The starting design was an 82-residue helical minibinder aimed at a polymerase beta nucleotidyltransferase domain-containing protein from the Parcubacteria group.

Target: MDNMNILLSTDDIALRLKPLMERYGVQYAGVFGSQARGEAKPTSDIDLLVRFTATKSLLELVAIENAMSETVGRKVDLVTERSLHPYLKQNVLRDLKVVYDRS

Starting design: SLLKMIMLRAKRLYNLSRALSLLKRYIAYIENPKIRARLEAVRGELESIIERVKKAGSMEEIEAAYEDAEKLLSENDVANLQ

In silico complex, binder last:
Amino acid sequence: MDNMNILLSTDDIALRLKPLMERYGVQYAGVFGSQARGEAKPTSDIDLLVRFTATKSLLELVAIENAMSETVGRKVDLVTERSLHPYLKQNVLRDLKVVYDRS
Amino acid sequence: SLLKMIMLRAKRLYNLSRALSLLKRYIAYIENPKIRARLEAVRGELESIIERVKKAGSMEEIEAAYEDAEKLLSENDVANLQ
């Protein structure tokens, strides 16, 4: 049984998502927001910044987001660099904890 | 069965709603007016497709509407336009 009271570490998230990062062609990814600041609760969403090696359609991004959410057992809010509001970009990058880097 | 149609509709509407949310996020900070206008047209078409899924009377109608959304969003993907 998935224990919804267990707080996943960033390392646990990285380990669980690695096969999907490979499958979907992720160049790099990082968590930000409450997870990255150590303020996440067991039910908190996971904010994930992703850069893909190739362009994804919006429905492809939704499918990847769904697969990642199912794999980690928490809602993943997938954000690409191109979808990030410029005003918020510096804050996101400051908090970013890398969980995958192909390079 | 009716249950299968209800479940399919819910699954498809969830995915379309998420895609609409992402599209709205992209539109909010696109500075190029021609690109913004094109994406606003895509948003309108996607909203119309969502209404078709809501009103569909069969699994076939739900899937046809969803396939139209796949084509629409593959041809007008924001990541491809930037």

The binder's first helix lay across the target's Leu58, Leu59 and Val62, covering them with Asn15, Arg18, Ala19, Leu22, Leu23 and Tyr26. Along the edge of this hydrophobic patch, Asn15 hydrogen-bonded to target Asn66, Arg18 formed salt bridges with target Glu65 and Asp77, and Arg25 paired with the same aspartate. Farther along, Tyr26 hydrogen-bonded to target Thr80, and Tyr29 rested on target Ser83, Leu84 and His85. From the binder's third helix, Tyr66, Glu70 and Leu73 closed around target Leu59, while Ala79 in its tail met target Thr55.

Every structure here, and every gain, loss or tie, was computed rather than measured.

## Variant 1: Arg18Gly and Leu22Glu with Ala79Ser

Introducing Arg18Gly, Leu22Glu and Ala79Ser brought a decline in predicted binding. The variant could not be placed reliably on the target, so its new contacts were unknown. Glycine could not supply Arg18's salt bridges, and glutamate put a charge where Leu22 had covered target Leu58. Either could have hurt, and neither was separable from Ala79Ser.

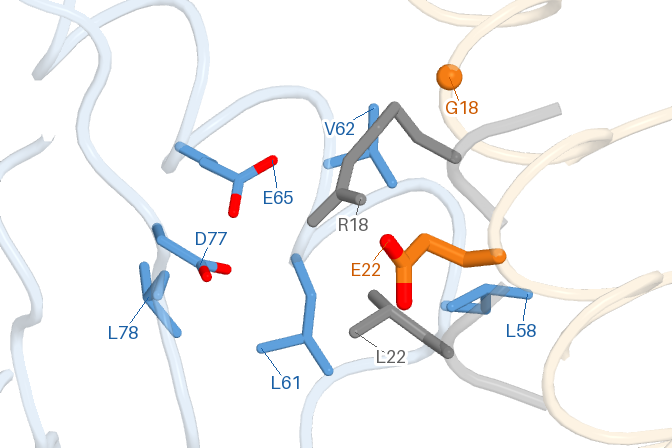
Arg18Gly and Leu22Glu near target Leu58, Val62, Glu65 and Asp77, with old side chains gray, new ones orange and target residues blue. In every panel, a dashed line is a polar contact in that particular model; the discussion ignores those that don't recur across predictions.

## Variant 2: Ala19Gly and Tyr26Arg

Swapping in Ala19Gly and Tyr26Arg left a much weaker predicted binder, with no dependable binding mode. Ala19 had sat against target Leu59, and Tyr26 against target Leu58 and Ser83. Glycine tends to loosen helices, and arginine is a poor stand-in for a ring next to a leucine, so both were plausible causes.

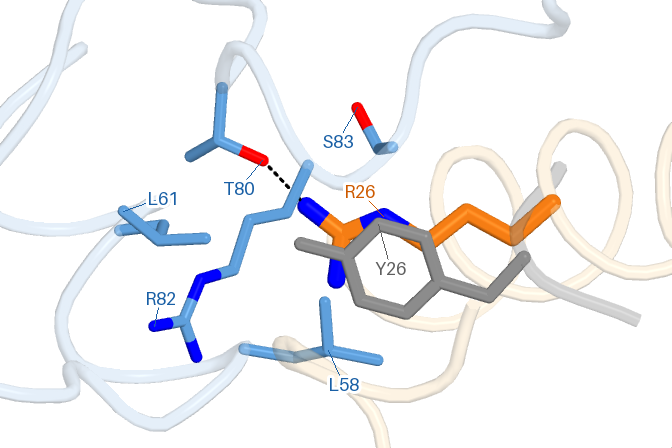
Tyr26Arg near target Leu58, Thr80, Arg82 and Ser83.

## Variant 3: Tyr29Ala

Tyr29Ala, compared with the starting design, was predicted to enhance affinity greatly, and it became the current lead. The tyrosine had pressed on target Ser83, Leu84 and His85, whereas alanine only grazed the stretch from Arg82 to Pro86. Less contact gave a better result, which suggested that the ring had crowded this part of the target.

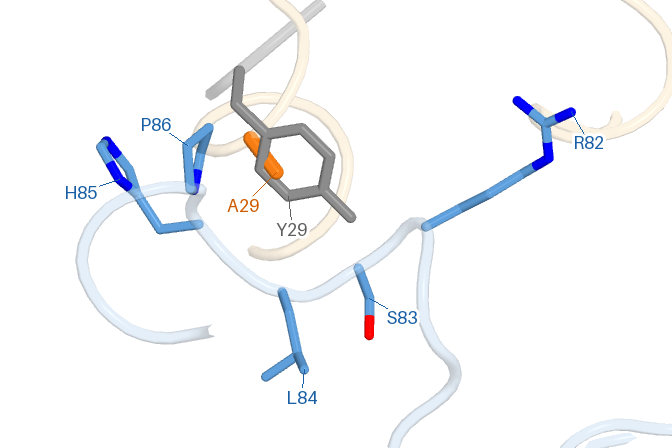
Tyr29Ala beside target Arg82 through Pro86.

## Variant 4: Arg18Tyr with Ala69Gly and Leu73Ala

In the variant carrying Arg18Tyr, Ala69Gly and Leu73Ala, modelled binding was far weaker than in the current lead. No trustworthy complex emerged. Tyrosine lacked the charge that had paired Arg18 with target Glu65 and Asp77. The other substitutions trimmed the third helix, where Leu73 had covered target Leu58 and Leu59 and Ala69 had brushed Leu59. Polar and hydrophobic contacts may both have suffered.

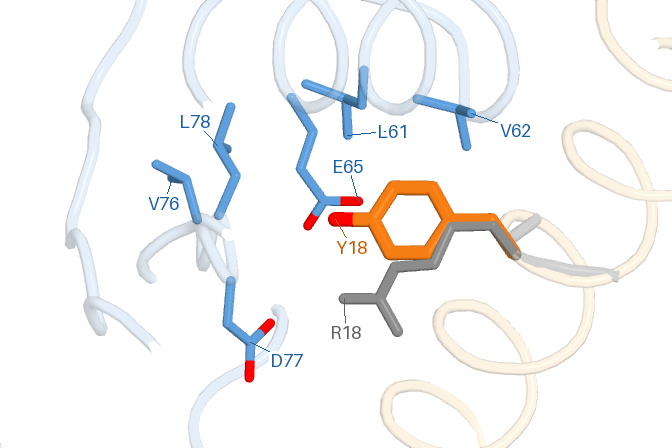
Arg18Tyr, overlaid on the earlier design's pose, near target Val62, Glu65 and Asp77.

## Variant 5: Arg25Glu and Ser74Thr

Introducing Arg25Glu and Ser74Thr lowered predicted binding. Glu25 lost the salt bridge to target Asp77 and kept only a light touch on target Ser83, while Thr74 skimmed target Ser57 just as the serine had. Reversing the charge near an aspartate was the likelier cause, though it was not tested alone.

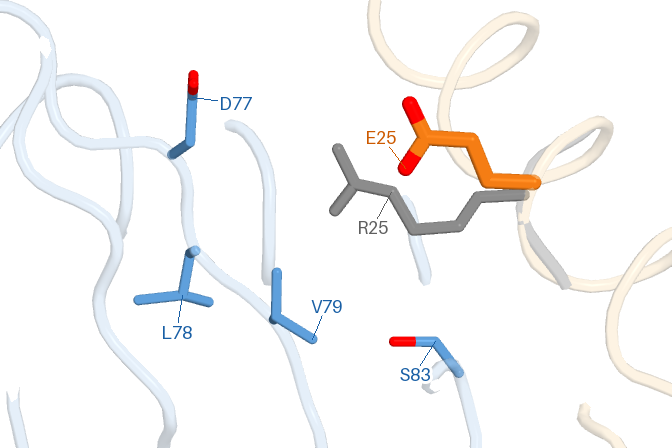
Arg25Glu near target Asp77, Val79 and Ser83.

## Variant 6: Ser74Arg

Swapping in Ser74Arg left an about equally good predicted binder, and the current lead stayed. The arginine gave up the faint contact with target Ser57 and found no lasting partner, while binder Tyr26 picked up target Arg82. Position 74 appeared to contribute little.

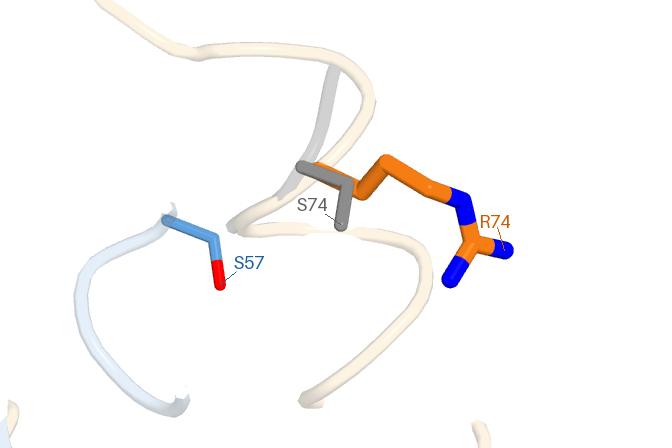
Ser74Arg near target Ser57.

## Variant 7: Arg18Lys and Leu23Phe

Arg18Lys with Leu23Phe, compared with the current lead, was predicted to reduce affinity sharply, and the binder's placement became uncertain. Lysine kept the charge but lacked the broad guanidinium group with which arginine had bridged target Glu65 and Asp77. Phenylalanine may also have been too bulky where Leu23 had met target Leu58.

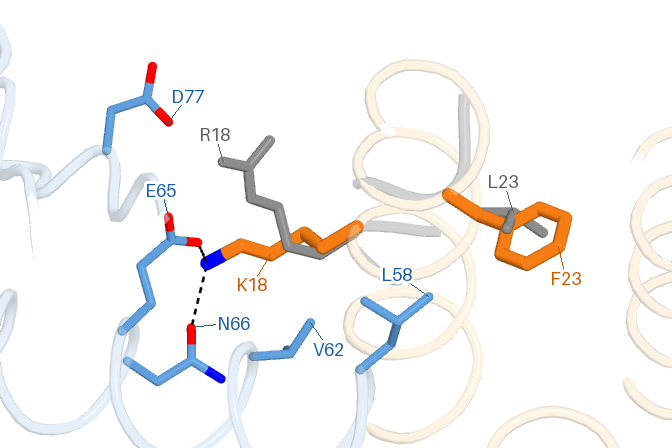
Arg18Lys and Leu23Phe near target Leu58, Val62, Glu65 and Asp77.

## Variant 8: Ala19Ser and Ala28Leu

In the variant with Ala19Ser and Ala28Leu, computed binding was weaker than in the current lead. Ala19 had nestled against target Leu59, but serine made only glancing contact with Leu58, Leu59 and Val62. Position 28 just reached target His85 both before and after. A hydroxyl facing a hydrophobic patch seemed the more probable liability.

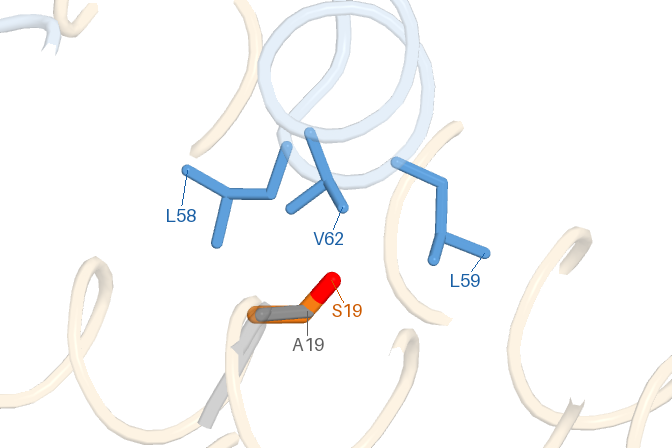
Ala19Ser facing target Leu58, Leu59 and Val62.

## Variant 9: Ala79Gln and Leu81Gln

Introducing Ala79Gln and Leu81Gln improved predicted binding, and both were carried forward. Position 79 went from grazing target Thr55 and Arg82 to grazing Lys56 and Arg82, and Gln81 lightly touched Arg82 where leucine had had no regular partner. Binder Tyr26 gained target Arg82 but lost Leu58 and its hydrogen bond to Thr80. Glutamines may have suited these polar surroundings, but the contacts did not clearly explain the gain.

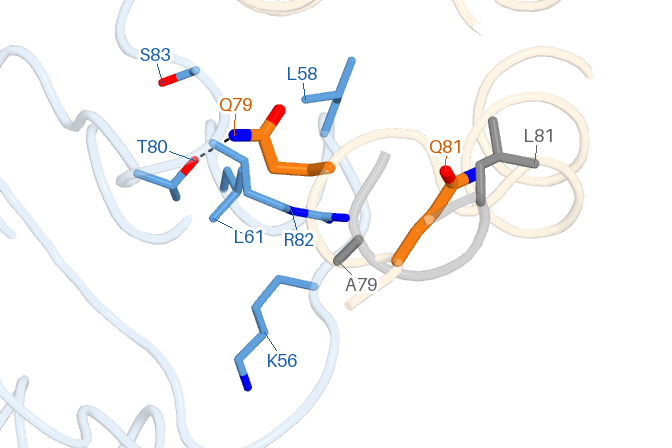
Ala79Gln and Leu81Gln near target Lys56, Thr80 and Arg82, with the old binder overlaid on the new pose.

## Variant 10: Ile30Glu

Swapping in Ile30Glu made a stronger predicted binder, which became the current lead. Neither side chain at this loop position made persistent contact with the target. However, binder Tyr26 recovered target Leu58 and the hydrogen bond to Thr80, and the binder's own Asp77 settled against target Thr55. The benefit was presumably indirect, perhaps through the loop's effect on the end of the first helix.

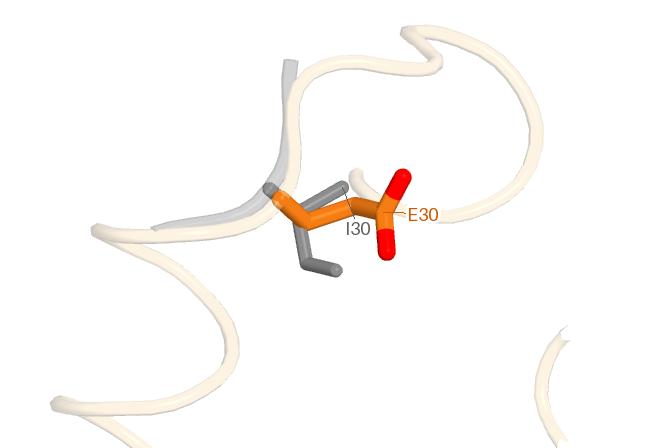
Ile30Glu, with no target residue close enough to be drawn.

## Variant 11: Ala19Lys

Ala19Lys, compared with the current lead, was predicted to reduce affinity severely. No convincing bound arrangement remained. As a lone substitution, it showed that this position mattered: a long, charged side chain probably could not be accommodated where a methyl group had fitted against target Leu59.

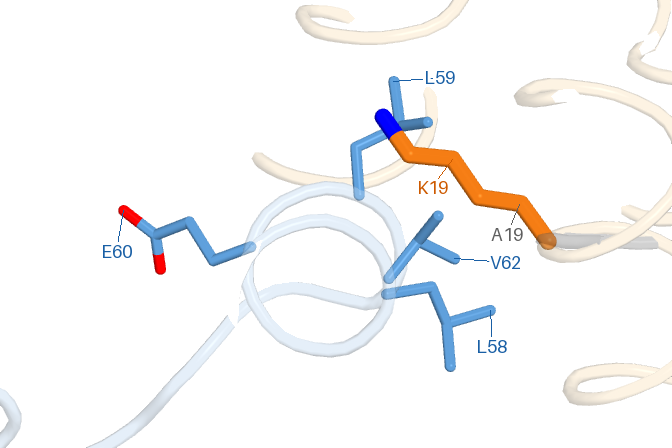
Ala19Lys, overlaid on the earlier design's pose, near target Leu58, Leu59 and Val62.

## Variant 12: Ala29Leu with Leu73Asn and Gln81Ala

In the variant combining Ala29Leu, Leu73Asn and Gln81Ala, modelled binding was much weaker than in the current lead. Ala29 had by then come to rest on target Ser83, which leucine only brushed. Asn73 lost the snug fit on target Leu58 and Leu59, and Ala81 dropped a backbone hydrogen bond to target Arg82.

The binder also moved, breaking Arg18's salt bridge to target Asp77 and Tyr26's bond to target Thr80. Extra bulk at 29 and polarity at 73 were both reasonable suspects.

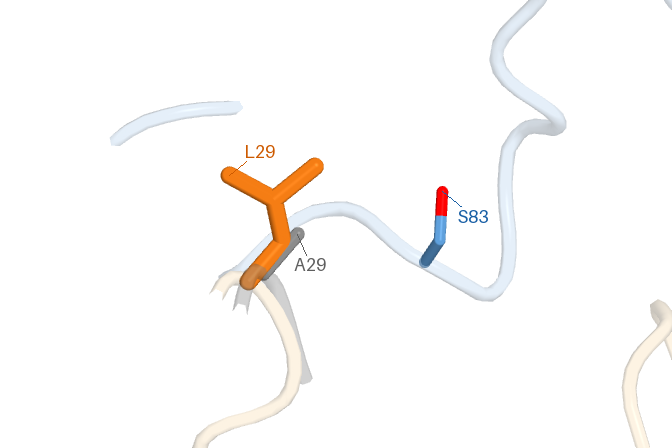
Ala29Leu beside target Ser83, with the old binder overlaid on the new pose.

## Variant 13: Ala19Phe and Tyr26Phe

Introducing Ala19Phe and Tyr26Phe caused a steep decline in predicted binding. Phe19 spread over target Leu58, Leu59 and Val62, but binder Leu16 and Tyr66 lost Leu59, and Asn15 lost Val62. Phe26 exchanged target Leu58 for Leu61 and had no hydroxyl to offer Thr80. The new ring at 19 may have displaced its neighbors, although Tyr26Phe could have contributed.

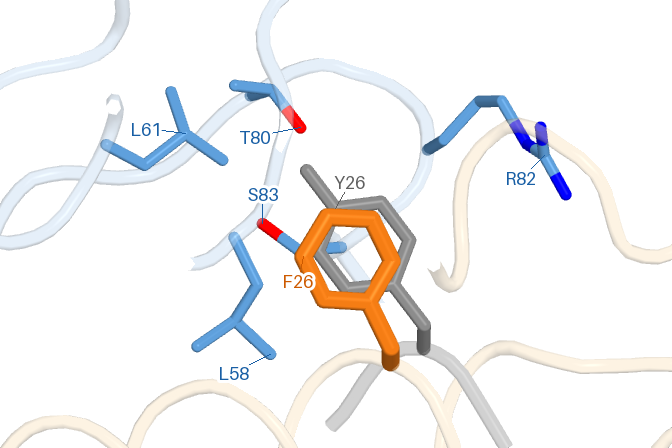
Tyr26Phe near target Leu58, Leu61, Thr80, Arg82 and Ser83.

## Variant 14: Asn15Trp with Ala29Met and Gln82Asn

Swapping in Asn15Trp, Ala29Met and Gln82Asn left a far weaker predicted binder. Trp15 added contact with target Leu59 but gave up the hydrogen bond to Asn66. Met29 reached target Val79 as well as Ser83, and Asn82 lost a slight contact with target Arg82. The binder shifted, with Arg18 leaving target Val62 and Asp77 and bonding to Asn66 and Ser69. The larger side chains probably pushed the helix out of position.

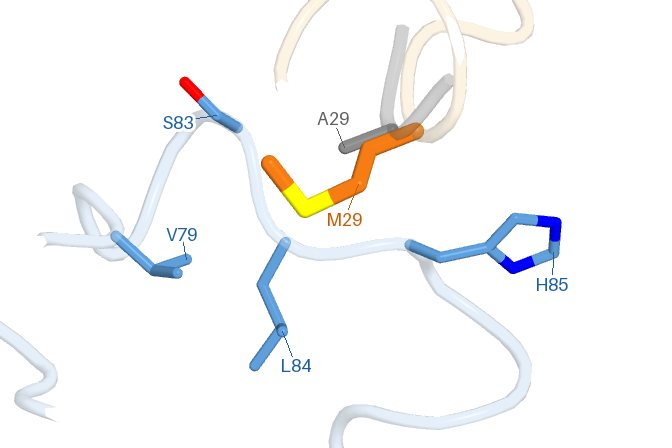
Ala29Met near target Val79, Ser83, Leu84 and His85, with the old binder overlaid on the new pose.

## Variant 15: Ser17Asn and Ser21Ile with Leu22Ile

Ser17Asn, Ser21Ile and Leu22Ile together were predicted to enhance affinity over the current lead, and all three were kept. Positions 17 and 21 stayed clear of the target, and Ile22 covered target Leu58 as leucine had.

The gains appeared in the binder's tail, where Asp77 made a backbone hydrogen bond to target Arg82, Gln79 lay against target Thr55, and Asn80 bonded backbone to backbone with target Lys56. These may have outweighed the lost contacts of Ala19 with target Leu59, Tyr26 with Thr80 and Ala29 with Ser83. No single substitution could be credited.

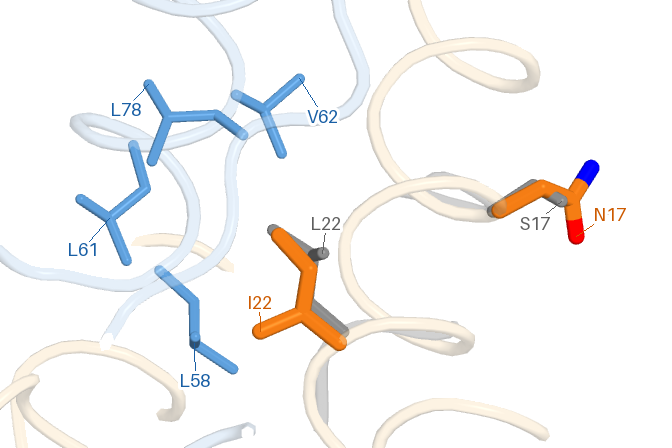
Leu22Ile and Ser17Asn, shown with target Leu58, Leu61, Val62 and Leu78.

## Variant 16: Ile22Leu with Ala29Gly and Gln81Leu

In the variant with Ile22Leu, Ala29Gly and Gln81Leu, computed binding was far weaker than in the current lead. Leu22 only skimmed target Leu58 and its neighbors, Gly29 kept faint contact with just His85 and Pro86, and Leu81 brushed target Arg82 instead of Thr55. Tyr26's hydrogen bond to target Thr80 returned, but the backbone bonds from binder Asp77 and Asn80 disappeared. A looser tail, or glycine weakening the helix end, could have accounted for the drop.

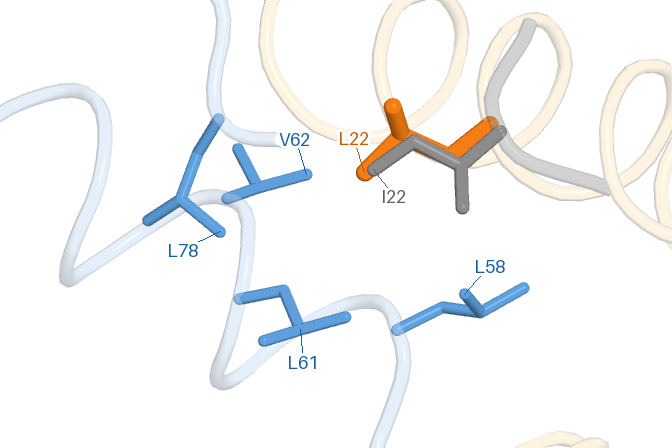
Ile22Leu near target Leu58, Leu61, Val62 and Leu78.

## Variant 17: Leu73Val and Gln79Glu

Introducing Leu73Val and Gln79Glu produced no real shift in predicted binding, and neither was kept. Valine still covered target Leu58 and Leu59. Glu79 retained target Thr55 and traded a backbone bond to Arg82 for packing against it and a hydrogen bond to Thr80. Other polar contacts were gained and lost, apparently in balance.

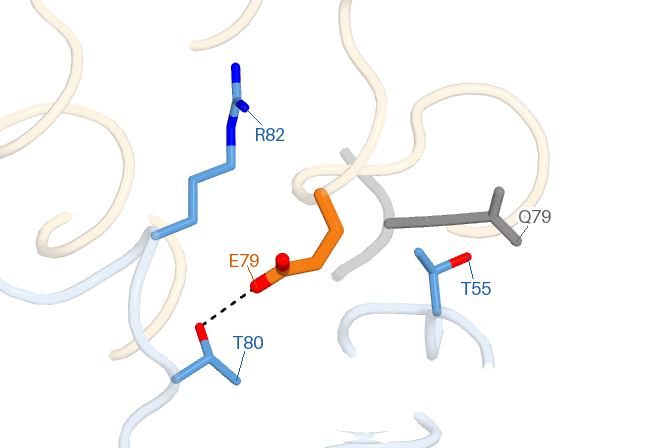
Gln79Glu near target Thr55, Thr80 and Arg82, with the old binder overlaid on the new pose.

## What the target wanted

The best design was variant 15, which carried Ser17Asn, Ser21Ile, Leu22Ile, Tyr29Ala, Ile30Glu, Ala79Gln and Leu81Gln. It was predicted to bind far better than the starting design, with a confidently modelled interface.

Final design: SLLKMIMLRAKRLYNLNRALIILKRYIAAEENPKIRARLEAVRGELESIIERVKKAGSMEEIEAAYEDAEKLLSENDVQNQQ

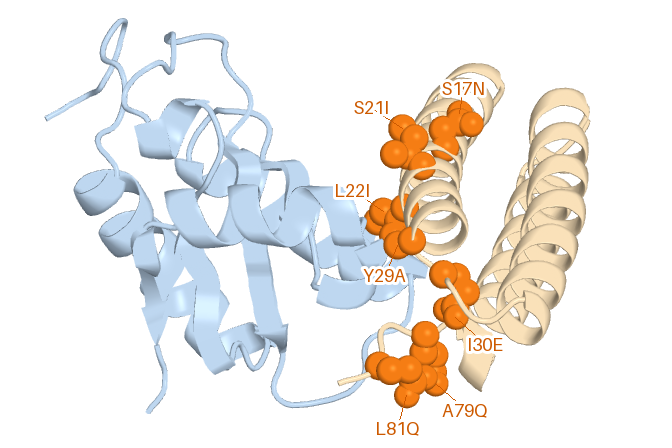
The final complex, with the target pale blue, the binder pale orange and side chains that differ from the start as orange spheres.

The predictions favored a close hydrophobic fit over target Leu58 and Leu59, supplied by binder Ile22, Leu23, Tyr26, Tyr66, Leu73 and Val78, with Glu70 alongside. Valine appeared tolerable at 73. They also favored Arg18 and Arg25 facing the target's acidic Glu65 and Asp77, and Asn15 bonding to target Asn66, although these positions were only ever changed in combination. A polar tail, including Gln79 and Asn80, completed the interface along target Thr55, Lys56, Thr80 and Arg82, and glutamate was preferred to isoleucine at binder position 30, outside the interface.

Alanine was the favored residue at binder positions 19 and 29, where the clearest single results argued against lysine and tyrosine, respectively. More tentatively, the predictions disfavored other bulky residues or glycine at either site, polar groups facing the target's leucines, and an acid facing its Asp77.